# Fitting a nanobody to a PepSY domain

A phenylalanine on a beta strand of the target, a PepSY domain-containing protein from Cyanophyceae, meets all three binding loops (CDRs) of the starting nanobody. Neighbouring strands, loops and a helix complete the site.

Target sequence: MSNPSSPTSATSAPEVGTPVDRLSDFVGARAGQAENAIQERGYRFVKADNSSGDAVYSYWQEIDTQYCVVIRTAEGRYDSIIYNGAAGNCQP

Starting nanobody: QVQLQESGGGLVQAGGSLRLSCAASGNTEYLFIMGWYRQAPGKEREFVAAISIDGNTGYADSVKGRFTISRDNAKNTVYLQMNSLKPEDTAVYYCASGFGEYWGQGTQVTVSS

Backbone model:
Amino acid sequence: MSNPSSPTSATSAPEVGTPVDRLSDFVGARAGQAENAIQERGYRFVKADNSSGDAVYSYWQEIDTQYCVVIRTAEGRYDSIIYNGAAGNCQP
Amino acid sequence: QVQLQESGGGLVQAGGSLRLSCAASGNTEYLFIMGWYRQAPGKEREFVAAISIDGNTGYADSVKGRFTISRDNAKNTVYLQMNSLKPEDTAVYYCASGFGEYWGQGTQVTVSS
């Protein structure tokens, strides 16, 4: 069997936890008002799950890079918008 | 402003099915992602399912394969088809937009064993 390395060899995803600069103005914004704008900036909603304490994690694919973005929403507001790795990290 | 109104809750035996509806009215630009959450007595509210206007869906692991979210964009209505219901699905089910920015009043689902 060949080495199972990724076929995308030249460019690596940002480190997990790196803020998404293109969406930094939405940190603290009301989620419902920002959702359409995030899609307009080239991000596609993929899935959501939740953690304890009413926080919801939504996963968005950055269309031009295929990188995975995770947005934490608490109390109806985005409080964190960070990279979550390569495209595979947005998959179920 | 957005108003969300749930319907379709009730009492059902384990293994049964229910279909919840959520009608939205008001400012439609806030309805890009709609979803369902639930809260059982003594527990924190938990995510159940969400659907984008483009039809992309996400589910909590506890309901995958049993629940199906869908939406009718012309009616601004989202649905939750709940199959193979278990007593642990008993909760007040809330419709939400913006991952909880706007909430409905809730509809009770009670699954008897």

All structures and binding effects here are computed, and only experiments could confirm them. Numbering runs sequentially along each chain, not by an antibody scheme.

That central residue is the target's Phe45. Every edit is in the binder, and each mutant is compared with the baseline, the best design so far. Edits carry forward only when a mutant becomes the baseline.

## CDR1 and CDR3 between helix and sheet

Binder Tyr59 has no lasting target contact, while Gly98 grazes the target's Ala31, Gly32, Glu35 and Thr73. Is Tyr59Phe with Gly98Met better, worse or a tie?

Prediction: Much worse. The mutant has no reliable placement on the target. Glycine has no side chain, so methionine may need room that position 98 lacks, though the edits are not tested separately.

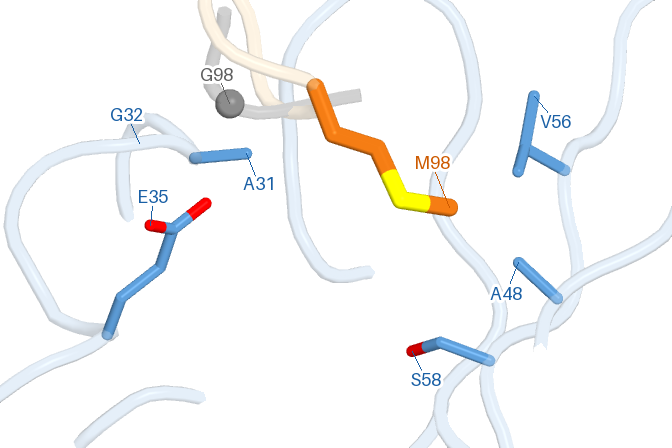
Gly98Met near target Ala31, Gly32 and Glu35, with the old side chain gray, the new one orange and target residues blue. Throughout, dashed lines are the polar contacts of just the one model drawn; the discussion ignores those that don't recur across predictions.

Binder Tyr30 rests on target Gly32 and Gln33, hydrogen bonding to the latter. Binder Ile33 lies against target Glu35, Phe45 and Trp60, and its backbone hydrogen bonds to Glu35. Does Tyr30Ala with Ile33Asn enhance affinity?

Prediction: No, affinity is diminished. The bound arrangement is uncertain, but removing a ring and putting a polar amide against aromatic residues plausibly costs hydrophobic packing.

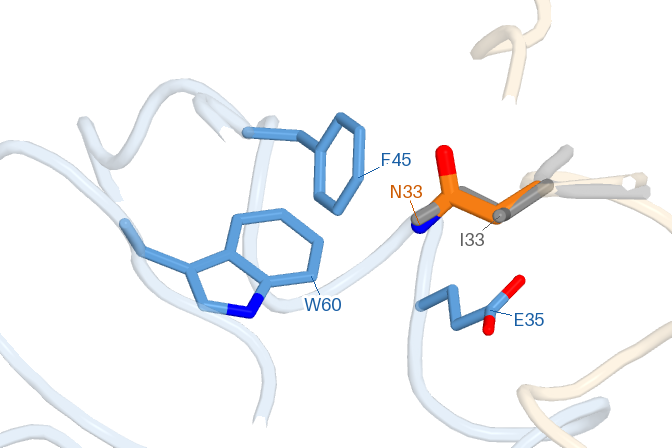
Ile33Asn beside target Glu35, Phe45 and Trp60.

## Around the target's Phe45 and Arg30

Binder Asn56 only brushes target Arg44 and Phe45, as binder Gly100 does target Gly76. Should Asn56Pro with Gly100Ala be avoided?

Prediction: Not necessarily; it is about neutral, and the baseline stays. Pro56 settles against target Phe45 and Val46, while Ala100 makes no lasting contact. The added packing brings no clear net gain.

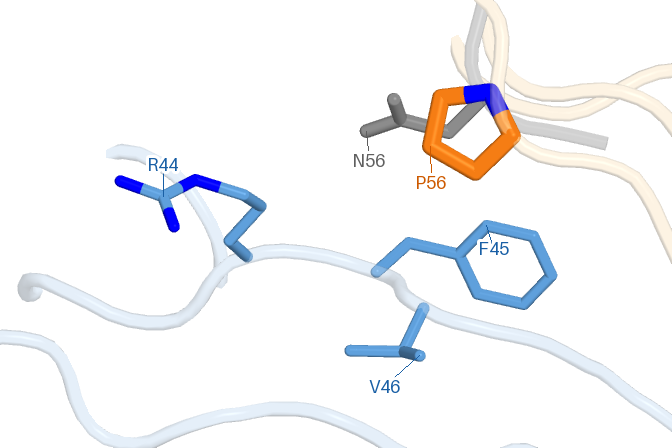
Asn56Pro beside target Arg44, Phe45 and Val46.

Binder Ile33 covers target Glu35, Phe45 and Trp60, and binder Gly98 skims the helix. If the binder carried Ile33Arg and Gly98His, would binding get stronger?

Prediction: No, it would weaken sharply. No convincing complex emerges. A charge on the aromatic patch and a ring in glycine's place could each disrupt the fit.

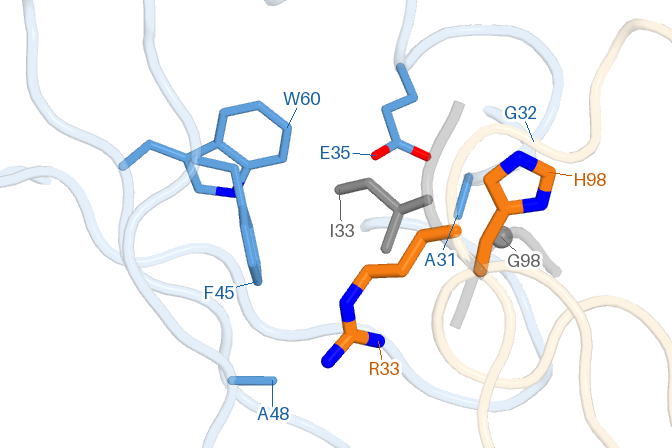
Ile33Arg and Gly98His near target Glu35, Phe45 and Trp60.

Binder Phe99 lies across target Phe45, Ala48, Val56, Ser58 and Thr73. Binder Glu101 forms a salt bridge with target Arg30 and a hydrogen bond to the backbone of target Gly32. How do Phe99Tyr and Glu101Asp affect the bound state?

Prediction: It is strongly destabilised, leaving no trustworthy contacts to inspect. Both edits look conservative, but tyrosine's hydroxyl needs space and a polar partner, and aspartate has a shorter reach. Either could matter.

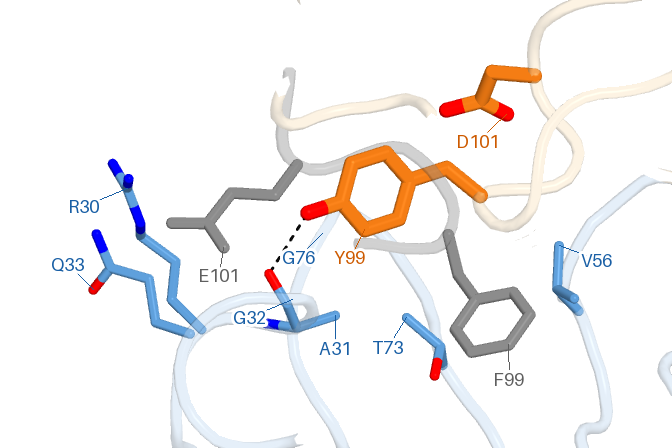
Phe99Tyr and Glu101Asp near target Arg30, Val56 and Thr73.

## The helix face and the strand beside CDR2

Binder Phe32 leans on target Glu35, Asn36, Gln39 and Trp60, while binder Gly58 just reaches target Lys47. After Phe32Ile and Gly58Ser, does binding go down?

Prediction: No, it goes up, and this mutant becomes the baseline. Ile32 keeps the helix contacts but loses Trp60. The new serine sits against Lys47 and hydrogen bonds to the backbone of target Ala48, and binder Glu101 gains a bond to the backbone of target Gln33. The added bonds may outweigh the lost aromatic contact.

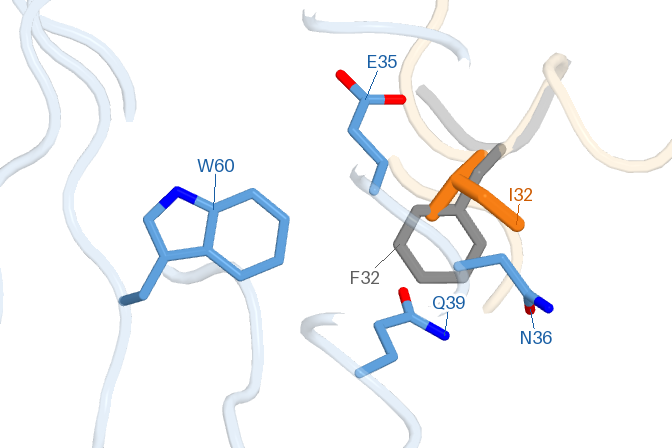
Phe32Ile beside target Glu35, Asn36, Gln39 and Trp60.

Binder Ser52 rests on target Phe45, and binder Ile53 lightly touches target Gln39. Is Ser52Ile with Ile53Tyr better, worse or a tie?

Prediction: Much worse, with no dependable binding geometry. Both side chains grow. Isoleucine often suits an aromatic neighbour, but the space beside Phe45 may be too tight for it.

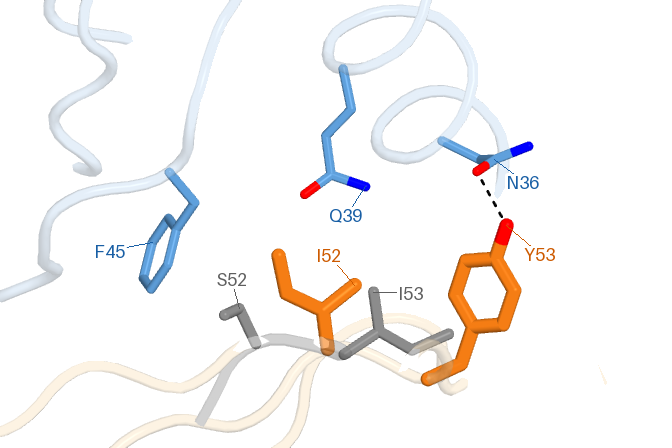
Ser52Ile and Ile53Tyr near target Asn36, Gln39 and Phe45.

Binder Thr57 grazes target Val46, binder Ser58 holds target Lys47 and Ala48, and binder Gly98 lies close to the helix. Do Thr57Asp, Ser58Gly and Gly98Pro together enhance affinity?

Prediction: No, it is greatly diminished, and the binder's position is unclear. Returning to glycine removes serine's hydrogen-bonding hydroxyl, while proline may force CDR3 into an unsuitable backbone shape.

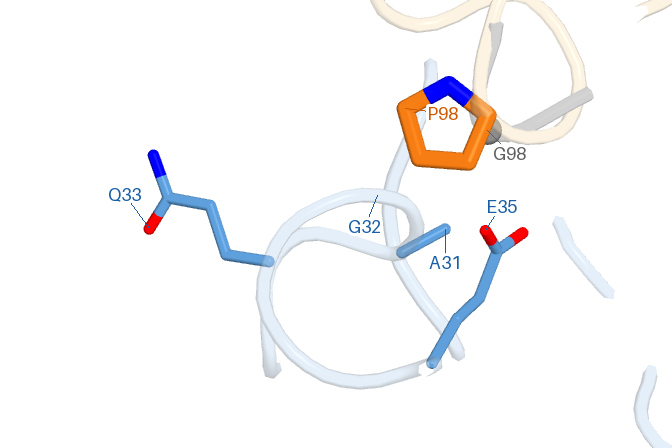
Gly98Pro, overlaid on the baseline's pose, near target Ala31, Gly32 and Glu35.

Binder Ile33 still meets target Glu35, Phe45 and Trp60, with binder Gly98 also skirting Glu35. Should Ile33Leu with Gly98Leu be avoided?

Prediction: Yes, binding drops steeply, and no clear docking remains. Leucine preserves the hydrophobic character of position 33, so suspicion falls more on crowding at 98, although the changed branching could contribute.

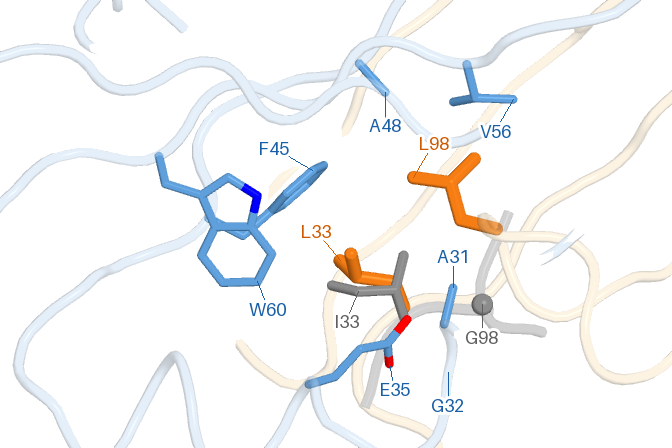
Ile33Leu and Gly98Leu near target Glu35, Phe45 and Trp60.

## Backbone contacts on either side of the site

In this baseline, binder Tyr30 covers target Gly32 and Gln33, whose backbones hydrogen bond with binder Glu101. That glutamate also pairs with target Arg30, and binder Asn56 bonds to the backbone of target Phe45. Would Tyr30Asn, Asn56Leu and Glu101Leu make binding stronger?

Prediction: No, it would weaken instead. Asn30 only skims the helix, Leu56 shifts to target Val46, and binder Ser52 loses Phe45. Leu101 touches target Arg30, Ala31 and Gly32 but cannot form a salt bridge. Nonpolar contact seems a poor substitute for the lost polar bonds and tyrosine ring.

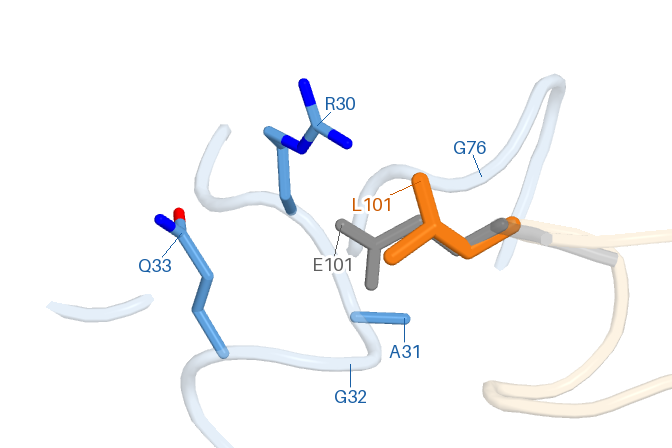
Glu101Leu beside target Arg30, Ala31 and Gly32.

Binder Tyr30 lies on target Gly32 and Gln33, and binder Ser58 bonds to the backbone of target Ala48. What do Tyr30Thr and Ser58Leu do to the bound state?

Prediction: They destabilise it severely, leaving its geometry unresolved. Threonine probably covers less of the helix, and leucine adds bulk while removing the hydroxyl.

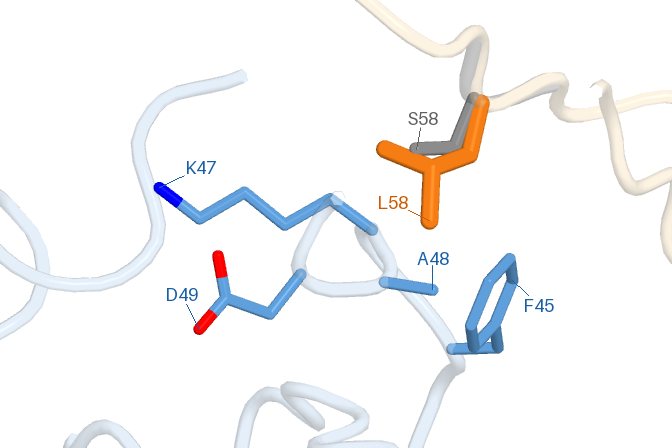
Ser58Leu, overlaid on the baseline's pose, near target Phe45, Lys47 and Ala48.

The binder's Ser52 and Ser58 sit along one target strand, at Phe45 and at Lys47 and Ala48 respectively. After Ser52Ile and Ser58Ile, does binding go down?

Prediction: Yes, a long way, and the mutant cannot be placed with confidence. CDR2 may approach this strand too closely to accommodate bulky, branched side chains.

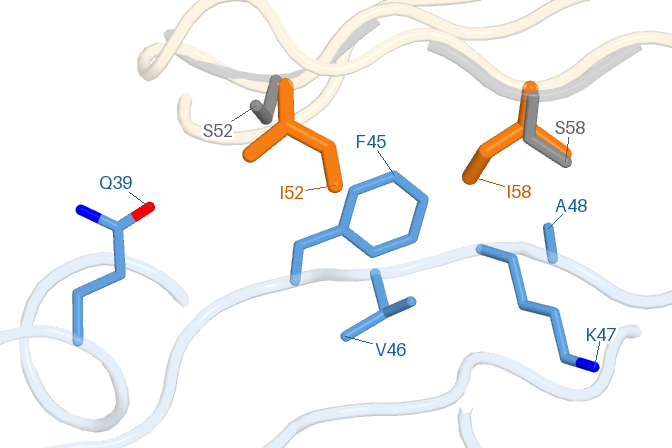
Ser52Ile and Ser58Ile, overlaid on the baseline's pose, near target Phe45, Lys47 and Ala48.

Binder Tyr30 contacts target Gly32 and Gln33, and binder Ser58 nestles against target Lys47. Is Tyr30Trp with Ser58Lys better, worse or a tie?

Prediction: Much worse, without a credible bound structure. Tryptophan stays aromatic but may be too broad, and lysine brings a positive charge near the already positive Lys47.

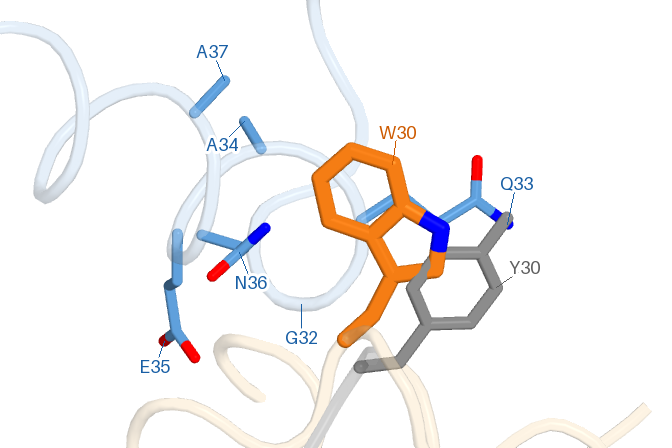
Tyr30Trp, overlaid on the baseline's pose, near target Gly32, Gln33 and Asn36.

## CDR3 across the sheet

Binder Phe99 spans the sheet around target Val56, and binder Glu101 pairs with target Arg30. Does Phe99Tyr with Glu101Gln enhance affinity?

Prediction: No, it is heavily diminished, and the contacts are too uncertain to read. Glutamine gives up the salt bridge's charge. Tyr99 is also common to two large losses now, hinting that its hydroxyl fits poorly.

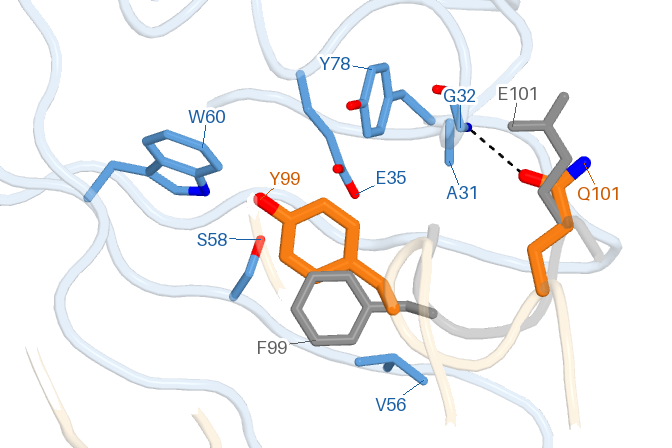
Phe99Tyr and Glu101Gln near target Gly32, Val56 and Trp60.

Binder Thr57 brushes target Val46, while binder Gly98 lightly touches the target's helix, Thr73 and Gly76. Should Thr57Ile with Gly98Phe be avoided?

Prediction: Yes, binding drops sharply, with no well-defined complex. Every replacement of Gly98 has accompanied a large loss. None is tested alone, but the pattern suggests a need for glycine's size or backbone freedom.

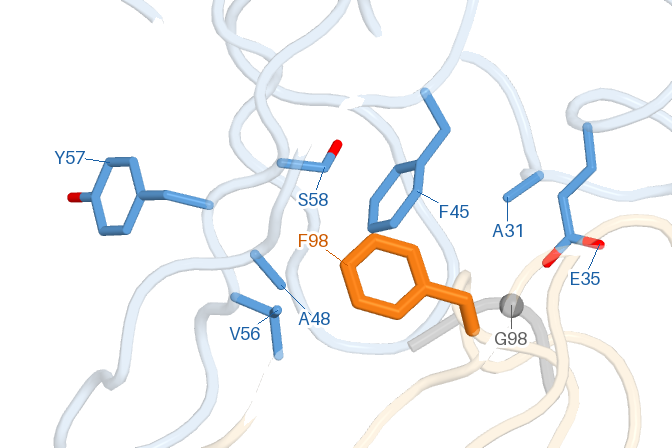
Gly98Phe near target Ala31, Glu35, Phe45 and Val56.

Binder Ile53 grazes target Gln39, binder Phe99 covers the sheet from target Phe45 to Thr73, and binder Glu101 holds target Arg30. Would Ile53Arg, Phe99Met and Glu101Asp make binding stronger?

Prediction: Yes, it would, and all three edits enter the baseline. Arg53 has no stable partner, and Met99 retains only target Val56 and Thr73. Asp101 keeps the salt bridge and the bond to target Gly32, and fits against target Gly32 and Gly76. Binder Tyr102 also reaches Gly32, while binder Tyr30 trades target Gln33 for Asn36.

A snugger fit around the shorter acid may help, but the contacts do not single out a cause. Since aspartate is tolerated here, tyrosine looks the likelier problem in the earlier Phe99Tyr and Glu101Asp pair.

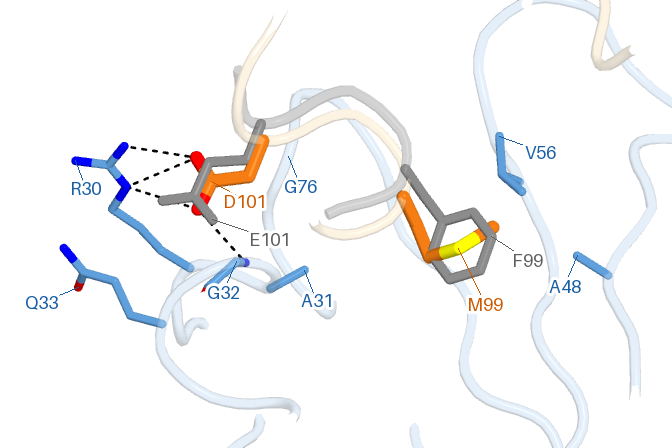
Glu101Asp and Phe99Met near target Arg30, Gly32, Val56 and Gly76.

## The loops over the target's Phe45 and Trp60

Binder Ser52 touches target Phe45, while binder Asn56 and Ser58 bond to the target backbone at Phe45 and Ala48 respectively. How do Ser52Glu, Asn56Gly and Ser58Thr affect the bound state?

Prediction: It is greatly destabilised, and no placement is convincing. Glutamate puts charge and length beside an aromatic ring, glycine removes an amide, and threonine adds a methyl group. Any of these could disturb the fit along the strand.

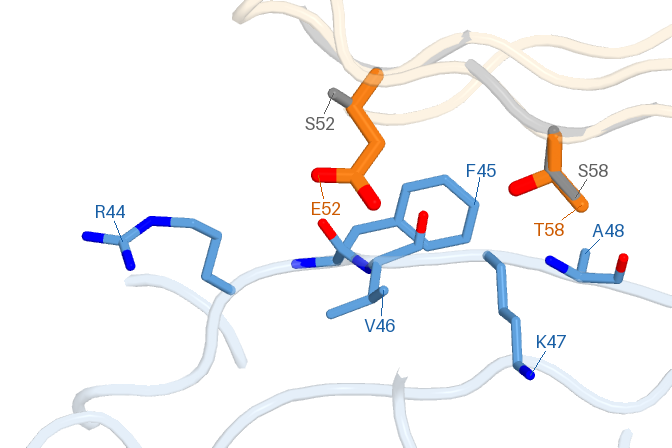
Ser58Thr and Ser52Glu, overlaid on the baseline's pose, near target Phe45, Lys47 and Ala48.

Binder Ile32 now contacts just target Glu35 and Asn36, and binder Ser52 remains on target Phe45. After Ile32Phe and Ser52Ala, does binding go down?

Prediction: No, it rises greatly, and both edits are kept. The restored Phe32 regains target Gln39 and Trp60, and Ala52 stays against Phe45. Binder Arg53 now hydrogen bonds to target Asn36, as binder Tyr30 leaves that residue for target Gly32 and Gln33, and binder Tyr102 leaves Gly32.

The ring probably fills the space beside Trp60 better, and alanine offers Phe45 a nonpolar neighbour without extra bulk. This also suggests that serine drove the earlier gain from Phe32Ile with Gly58Ser, though no mutant isolates it.

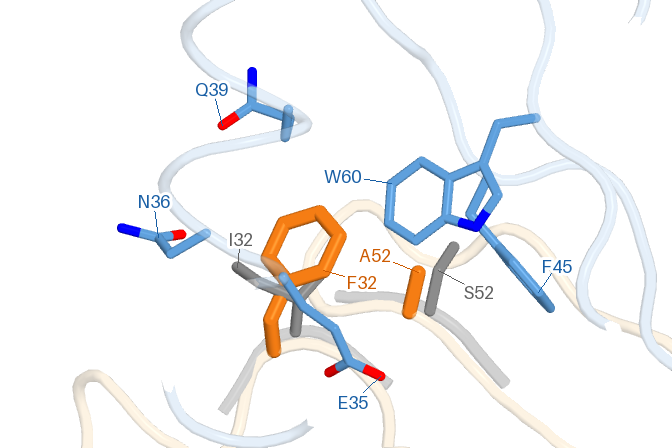
Ile32Phe and Ser52Ala near target Asn36, Gln39, Phe45 and Trp60.

## The whole interface

This last mutant is the best design overall, with a confidently modelled interface and far better predicted binding than the start. It carries Ser52Ala, Ile53Arg, Gly58Ser, Phe99Met and Glu101Asp.

Final sequence: QVQLQESGGGLVQAGGSLRLSCAASGNTEYLFIMGWYRQAPGKEREFVAAIARDGNTSYADSVKGRFTISRDNAKNTVYLQMNSLKPEDTAVYYCASGMGDYWGQGTQVTVSS

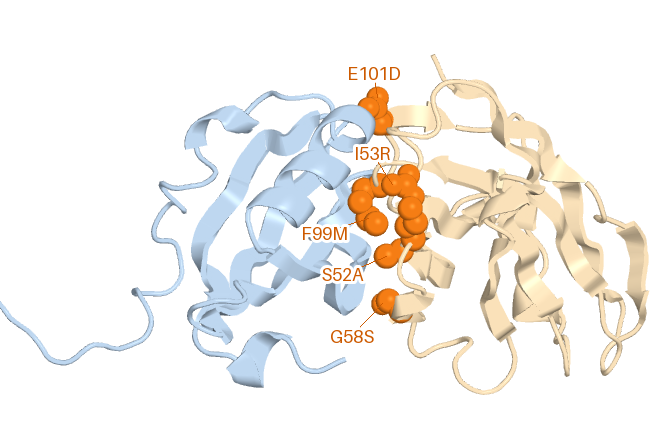
The final complex, with the target pale blue, the binder pale orange and side chains that differ from the start as orange spheres.

## What this target wants from a binder

The predictions favor hydrophobic cover over the target's Phe45, Trp60 and Val56. Binder Phe32 and Ile33 bridge helix and sheet, Ala50 and Ala52 sit close against the central ring, and Met99 ends up spanning the same patch as the original phenylalanine. The framework's Tyr37 and Phe47 extend that cover, and binder Tyr30 lays a ring on the helix.

Around this core, they favor well-placed polar groups: an acid at binder position 101 for target Arg30, binder Asn56 and Ser58 for the strand's backbone, and binder Arg53 for target Asn36. Position 56 seems less strict, since a mutant with proline there ties.

Because the edits come in groups, the warnings are inferences. The predictions favor leaving binder Gly98 alone and avoiding larger side chains at 52 and 58, tyrosine at 99, a neutral residue at 101, and replacements for Tyr30 or Ile33. Where this binder approaches the target closely, a small side chain often appears to be the best fit.